Interviewer: The target is a phage tail assembly protein: MENIQTEDNVSHSPAEVSNTCADGYTLKYPYKLATGEMLTCVTLRRLKVADMKAAKRQFKNSDEWDEALIARMTELNPEDLTGMDLEDYQALSKRFRQFAGLADE

The starting design is a 75-residue minibinder: LRRYLRRVKRARSKDEFLRAFEDFLRALKRRAKRAGSTRLIANYLILKAFTQLIREGEAEMEEVIREAEGAVAAQ

Structure prediction before any mutation:
């Protein structure tokens, strides 16, 4: 029976280069964003004072500021984080703490 | 942390406020580092940015006090 099990010319490169996530974090558990796009890696952008001001404006409750800043560090929307595996989120949280300069000497 | 925040609330000038608030921020940073708490670190960073904004006239001390009280309550 006809099965379009492979569209050879279209989907034949799953083994493309490793994630080109220079200066970023490769997810252990990729997932689909609301746009339908598959998220496999995130960039780790340096945060500025403007980011702190924006996070505070966006979220009035300080309970949400960590997620807001992590979203800004990774250039995601806060809603995008809800689909992320907890292990990956904890790894990003660790990277966030390192960027904050709270790693030891 | 509450002791440091009381000093902040008693400040009678912008300079006194900023000095007291910097002490509060140092204590918050120590607490956040000791706990390994992403939430406390985020609170520290946002509150630290506010001291810079107060120096530039872009934030009000009363607002910063409210946010600092929230950070203390969240621990």
């Amino acid at each position: 029976m006809e099965n379009i099990q492979t569209e050879d010319n279209v989907s034949h490169s799953p083994a493309e280069v490793s994630n080109t996530c220079a200066d970023g974090y490769t997810l252990k558990y990729p997932y689909k964003l609301a746009t339908g796009e598959m998220l496999t890696c995130v960039t780790l952008r340096r945060l500025k004072v403007a980011d702190m001001k924006a996070a505070k404006r966006q979220f009035k409750n300080s309970d949400e500021w960590d997620e807001a800043l992590i979203a800004r560090m990774t250039e995601l929307n806060p809603e995008d984080l809800t689909g992320m595996d907890l292990e990956d989120y904890q790894a990003l949280s660790k990277r966030f703490r390192q960027f904050a300069g709270l790693a030891d000497e | 942390l509450r002791r440091y925040l009381r000093r902040v609330k008693r400040a009678r000038s912008k300079d006194e406020f900023l000095r007291a608030f910097e002490d509060f921020l140092r204590a918050l940073k120590r607490r956040a580092k000791r706990a390994g708490s992403t939430r406390l670190i985020a609170n520290y960073l946002i509150l630290k940015a506010f001291t810079q904004l107060i120096r530039e006239g872009e934030a009000e001390m009363e607002e910063v006090i409210r946010e600092a009280e929230g950070a203390v309550a969240a621990q």

Where do they meet?

Designer: At a mostly helical site, where the target's nonpolar M52, W65, L69 and F96 are bordered by its charged K53, K56, D63, D66 and R97. The binder lays helix 3 across this patch, from T38 to L53, while E63 and E67 on its helix 4 form salt bridges with target K56. Every structure and outcome here is computed for a predicted interface, not measured.

Interviewer: Take the start as our template, the best design so far. True or false: L53Y+E58N strengthens binding.

Designer: False; predicted binding gets weaker. In the template, L53 on helix 3 rests against target K53, while the loop residue E58 has no stable partner. The mutant cannot be placed reliably on the target, so its contacts are unknown, and neither swap can be blamed alone.

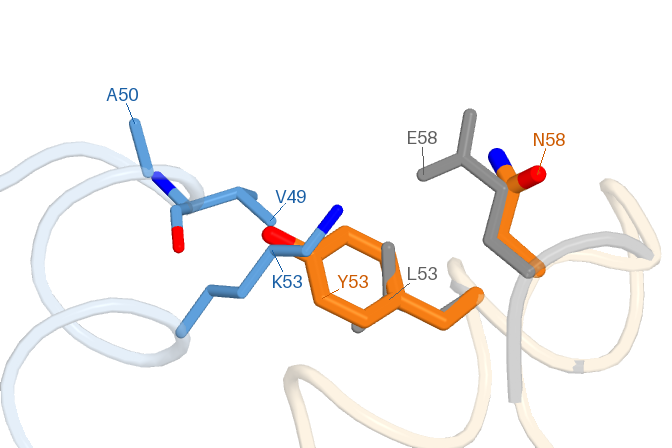
L53Y+E58N is laid onto the template's pose, with old side chains in gray, new ones in orange, and target V49, A50 and K53 in blue. Throughout, dashed lines are the polar contacts of just the one model drawn; a bond that most other predictions lack is treated as absent in the text.

Interviewer: Classify the effect of A42V on binding: increased, decreased or unchanged.

Designer: Decreased, in the prediction. Binder A42, on helix 3, nestles against target W65, D66 and F96. The valine mutant has no dependable pose, but I infer that its branched side chain needs more room than this spot offers.

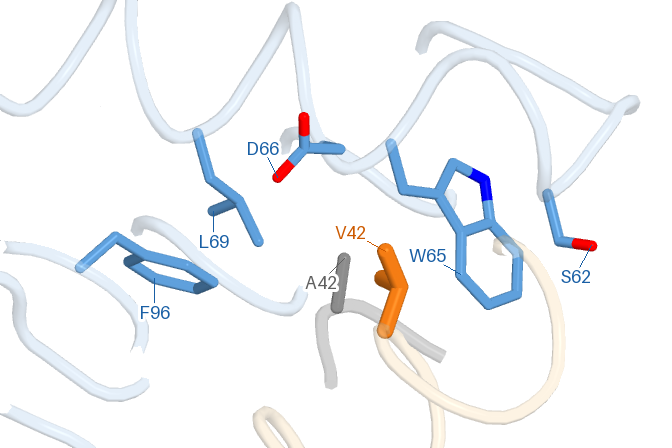
A42V is shown with target W65, D66, L69 and F96.

Interviewer: Does K29R improve affinity?

Designer: No, predicted affinity is steady. K29, on binder helix 2, has no consistent contact, whereas arginine hydrogen-bonds to the backbone of target G101 and leans on L102. Reaching this target loop brings no evident benefit, so the template keeps lysine.

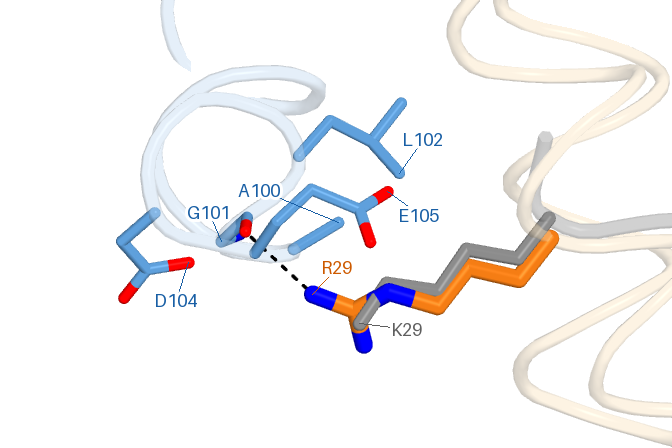
K29R is shown with target G101, L102 and D104.

Interviewer: True or false: I46E strengthens binding.

Designer: False; modelled binding weakens. I46, in the middle of binder helix 3, fits among target M52, K56, W65 and L69. With glutamate, no trustworthy arrangement emerges. Burying a charge in such greasy surroundings is probably costly, even with a lysine nearby.

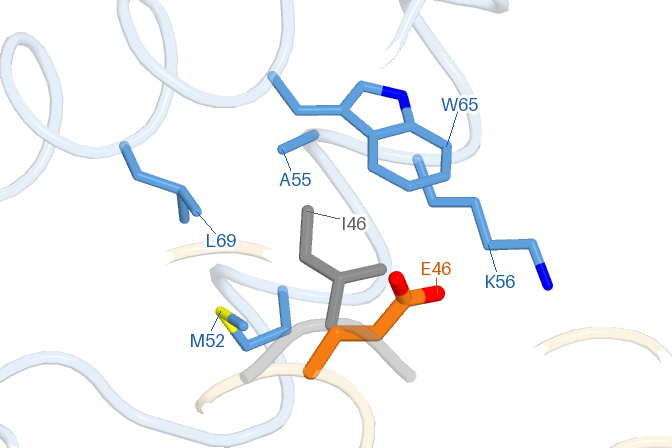
I46E is shown with target M52, K56, W65 and L69.

Interviewer: Is binding increased, decreased or unchanged with E58Y?

Designer: Decreased, as computed. The binder's loop residue E58 has no lasting hold on the target, and the mutant's placement is uncertain, so contacts don't explain the loss.

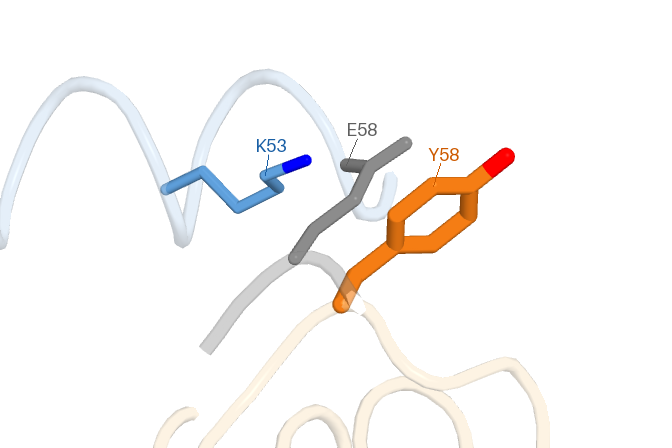
E58Y is shown with target K53.

Interviewer: Tell me whether R39G+L45I improves affinity.

Designer: No, predicted affinity drops. On binder helix 3, R39 forms a salt bridge with target D66 and a hydrogen bond to the backbone of D63, while L45 lies against target M52 and F96. The mutant yields no reliable pose. Glycine and isoleucine both suit a helix less well than the residues they replace, so either could contribute.

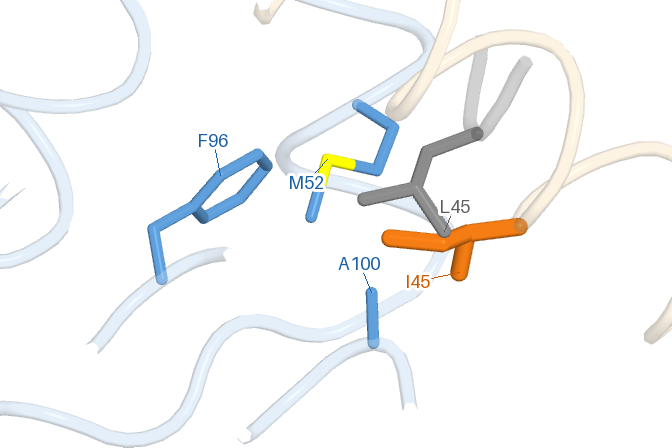
L45I is shown with target M52, F96 and A100.

Interviewer: True or false: E67D strengthens binding.

Designer: True, predicted binding improves greatly, and this mutant becomes the template. On binder helix 4, aspartate keeps glutamate's salt bridge to target K56 and its packing against K56 and W65. Elsewhere, binder F50 gains contact with target K53. The shorter acid may let the helices settle more snugly, though such similar contacts hardly account for so large a gain.

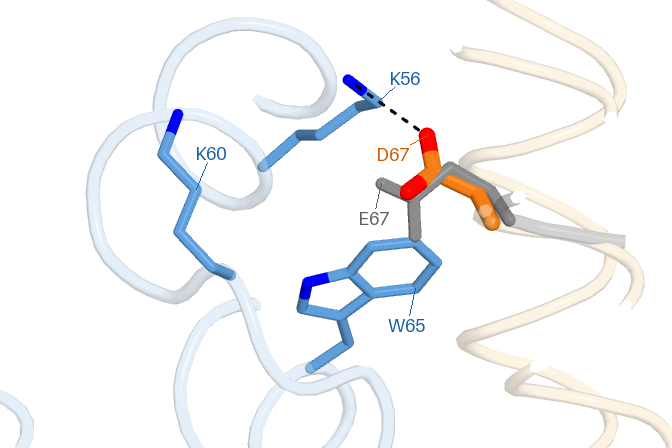
E67D is shown with target K56, K60 and W65.

Interviewer: How would you classify the effect of G36R?

Designer: Essentially unchanged, in the prediction. This binder loop position only grazes target R97, whether it holds glycine or arginine. Binder K29 picks up a contact with target D104, but the swap isn't kept.

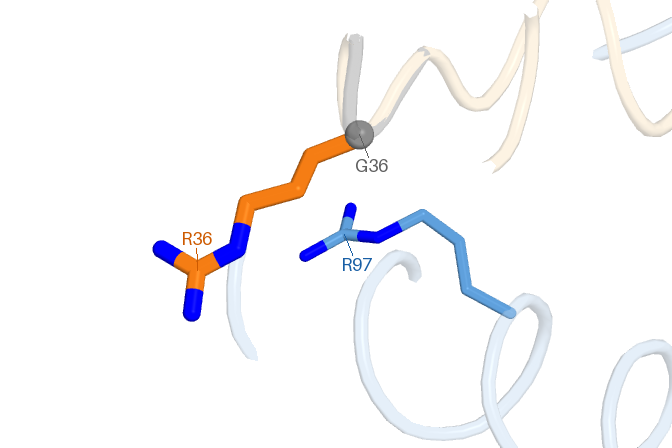
G36R is shown with target R97.

Interviewer: Does L45W+D67L improve affinity?

Designer: No, computed affinity drops sharply. In the template, L45 sits against target M52, F96 and A100, and D67 pairs with target K56. The mutant has no convincing placement. Tryptophan may crowd the nonpolar patch, and leucine cannot form the salt bridge, but their shares of the loss can't be separated.

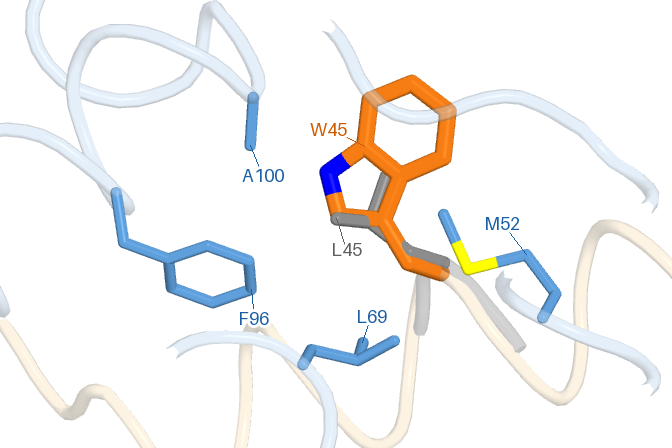
L45W is shown with target M52, L69, F96 and A100.

Interviewer: True or false: I41A strengthens binding.

Designer: True, modelled binding improves, and the swap joins E67D in the template. I41, on binder helix 3, presses on target F96 and R97, whereas alanine only brushes those two and L102. Alanine favors a helix, and trimming the branched side chain may help this one seat itself. More contact isn't automatically better.

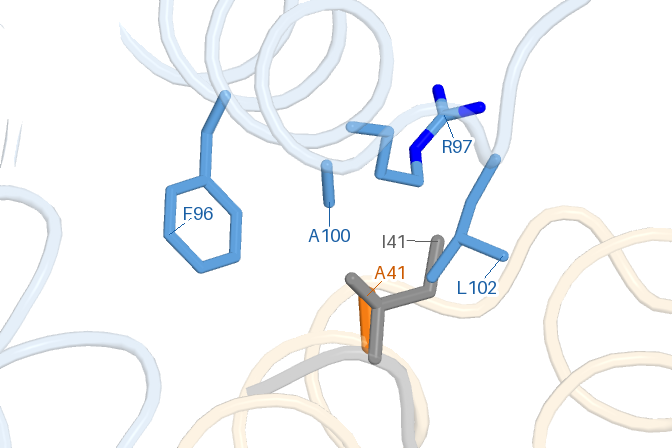
I41A is shown with target F96, R97 and L102.

Interviewer: Classify binding with N43F+I54V: increased, decreased or unchanged.

Designer: Increased, as predicted, so both helix 3 swaps enter the template. Binder N43 scarcely reaches target S62 and W65, while phenylalanine packs against both. Position 54 has no regular contact before or after. Binder A41, F50 and L53 gain packing on target F96, M52 and V49 respectively, while binder E63 and D67 lose packing on target K56 but keep their salt bridges. An aromatic ring beside the target's tryptophan is a plausible cause, though neither swap appears alone.

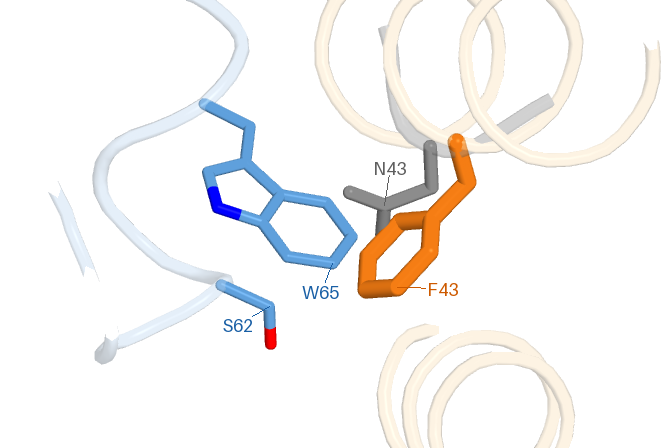
N43F is shown with target S62 and W65.

Interviewer: Can you tell me whether T38W improves affinity?

Designer: It doesn't; predicted affinity falls steeply. T38, at the start of binder helix 3, touches target S93, F96 and R97 and hydrogen-bonds to R97. Tryptophan still touches those residues and adds target D66 and Y89, with its hydrogen bond going to D66 instead. I suspect the added contact can't make up for the ring's bulk and the lost bond to R97.

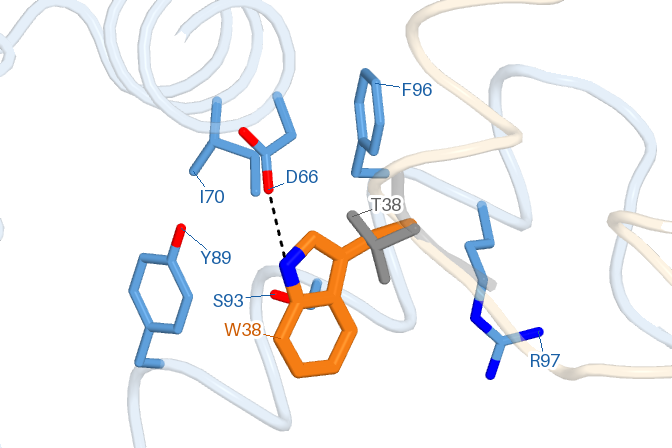
T38W is shown with target D66, Y89, S93, F96 and R97.

Interviewer: True or false: R39V+E63D strengthens binding.

Designer: False; computed binding is essentially unchanged, and the template stays. Binder R39, here salt-bridged to target D63, becomes a valine that just skims target D66. On helix 4, binder E63 loses its bridge to target K56 when shortened. Both bridges seem dispensable, perhaps because water competes for charges at the rim.

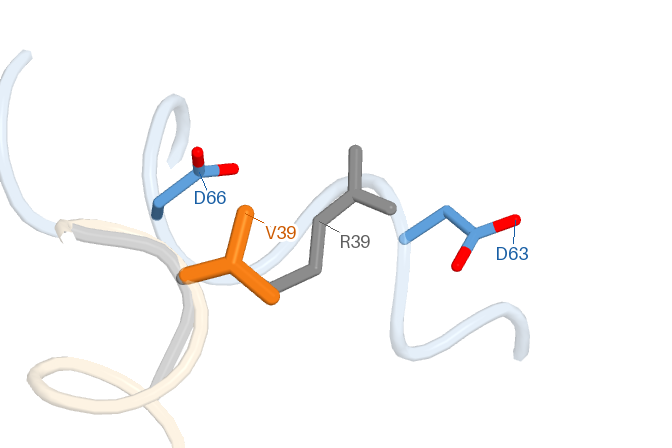
R39V is shown with target D63 and D66.

Interviewer: Does I46F leave binding increased, decreased or unchanged?

Designer: Decreased, in the model. Phenylalanine keeps isoleucine's contacts with target M52, K56, W65 and L69 and adds A55. Nearby, binder L45 trades target M52 for L69, binder E58 gains a salt bridge to target K53, and binder E63 packs against target K56. That reshuffling suggests the ring disturbs a fit that suits isoleucine.

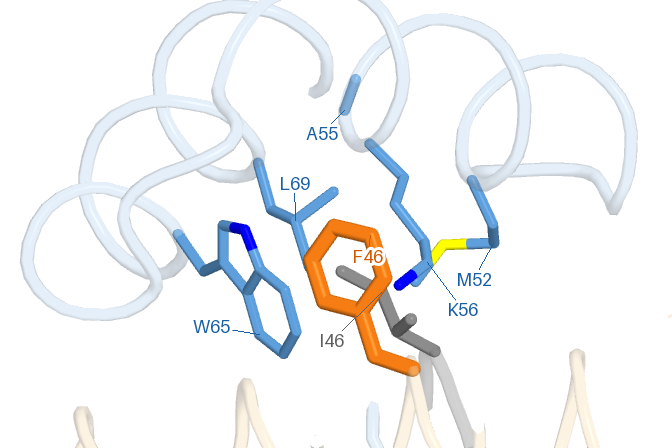
I46F is shown with target M52, A55, K56, W65 and L69.

Interviewer: Does R39K+A41T improve affinity?

Designer: No, expected affinity holds steady, so neither swap is kept. Lysine replaces arginine's salt bridge to target D63 with one to D66, and hydrogen-bonds to the D63 backbone. Threonine extends alanine's contact with target F96 to R97 and L102. Meanwhile, binder T38 loses packing on target R97, and binder L45 exchanges target F99 for L69. The gains and losses may simply cancel.

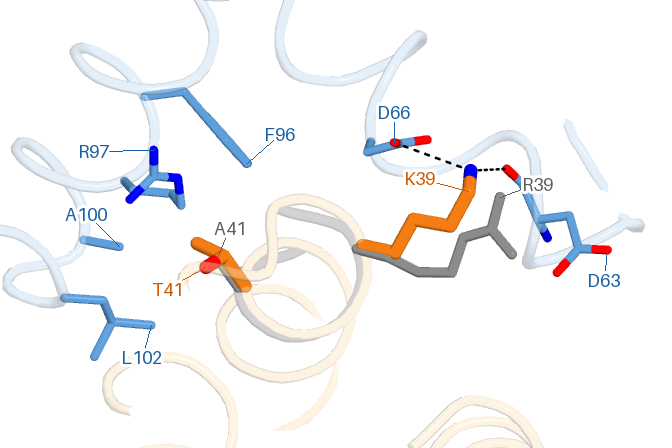
R39K+A41T is shown with target D63, D66, F96, R97 and L102.

Interviewer: True or false: F21M strengthens binding.

Designer: False; predicted binding is about the same, and the template keeps F21. Neither side chain at this helix 2 position engages the target consistently, which fits the lack of effect.

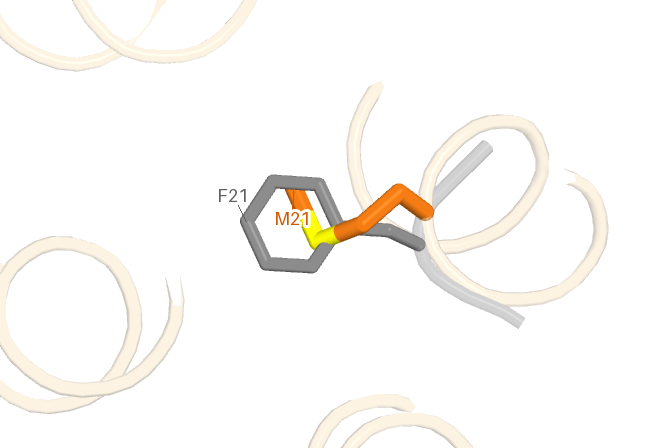
F21M is shown with no target residue close enough to draw.

Interviewer: Classify the effect of A42I on binding.

Designer: Greatly decreased, in the prediction. Isoleucine retains alanine's contacts with target W65, D66 and F96 and reaches L69, and binder E63 gains packing on target K56. However, binder T38 and A41 both lose target F96, and binder L45 loses target F99. The larger side chain probably props helix 3 away from the surface, which would also fit the milder loss with valine.

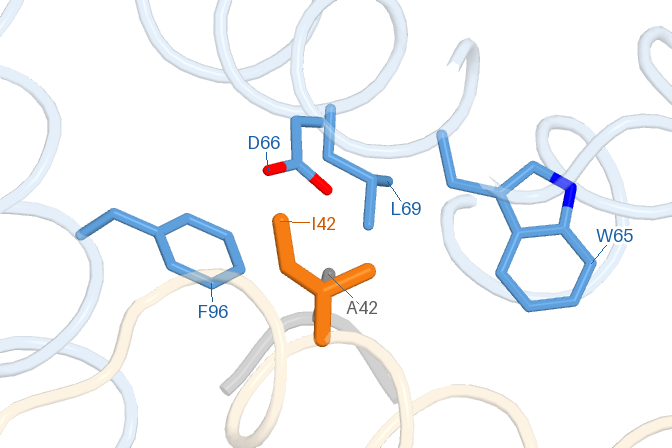
A42I is shown with target W65, D66, L69 and F96.

Interviewer: Which design comes out best overall?

Designer: The one carrying I41A+N43F+I54V+E67D. It has a confidently modelled interface and is predicted to bind far better than the start: LRRYLRRVKRARSKDEFLRAFEDFLRALKRRAKRAGSTRLAAFYLILKAFTQLVREGEAEMEEVIRDAEGAVAAQ

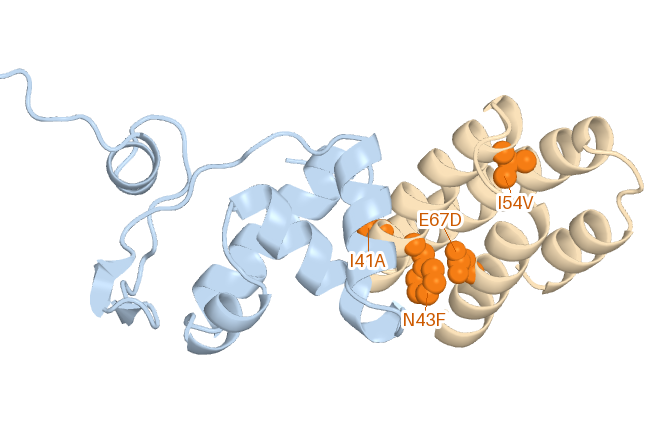
The whole final complex is shown with the target in pale blue, the binder in pale orange, and side chains that differ from the start as orange spheres.

Interviewer: What does this target want from a binder?

Designer: The predictions favor a closely fitted nonpolar face on helix 3, covering target M52, W65, L69 and F96. On the binder, that means tiny alanine at 42, isoleucine at 46, and threonine at 38 to hydrogen-bond with target R97. Alanine does better than isoleucine at 41. Leucine looks safest at 45, though its replacements come only alongside other swaps, and binder A49, F50 and L53 continue the face over target V49, M52 and K53.

Around that core, they favor aspartate at binder position 67, paired with target K56, and phenylalanine at 43 beside target W65, with the caveat that it arrives together with V54. The salt bridges from binder positions 39 and 63 appear less important, and the swaps at 21, 29 and 36 make little difference.

They disfavor larger side chains at binder position 42, tryptophan at 38, glutamate or phenylalanine at 46 and, for unclear reasons, tyrosine at 58. In the core, a bigger residue can touch more of the target and still weaken predicted binding, so size should match the space available.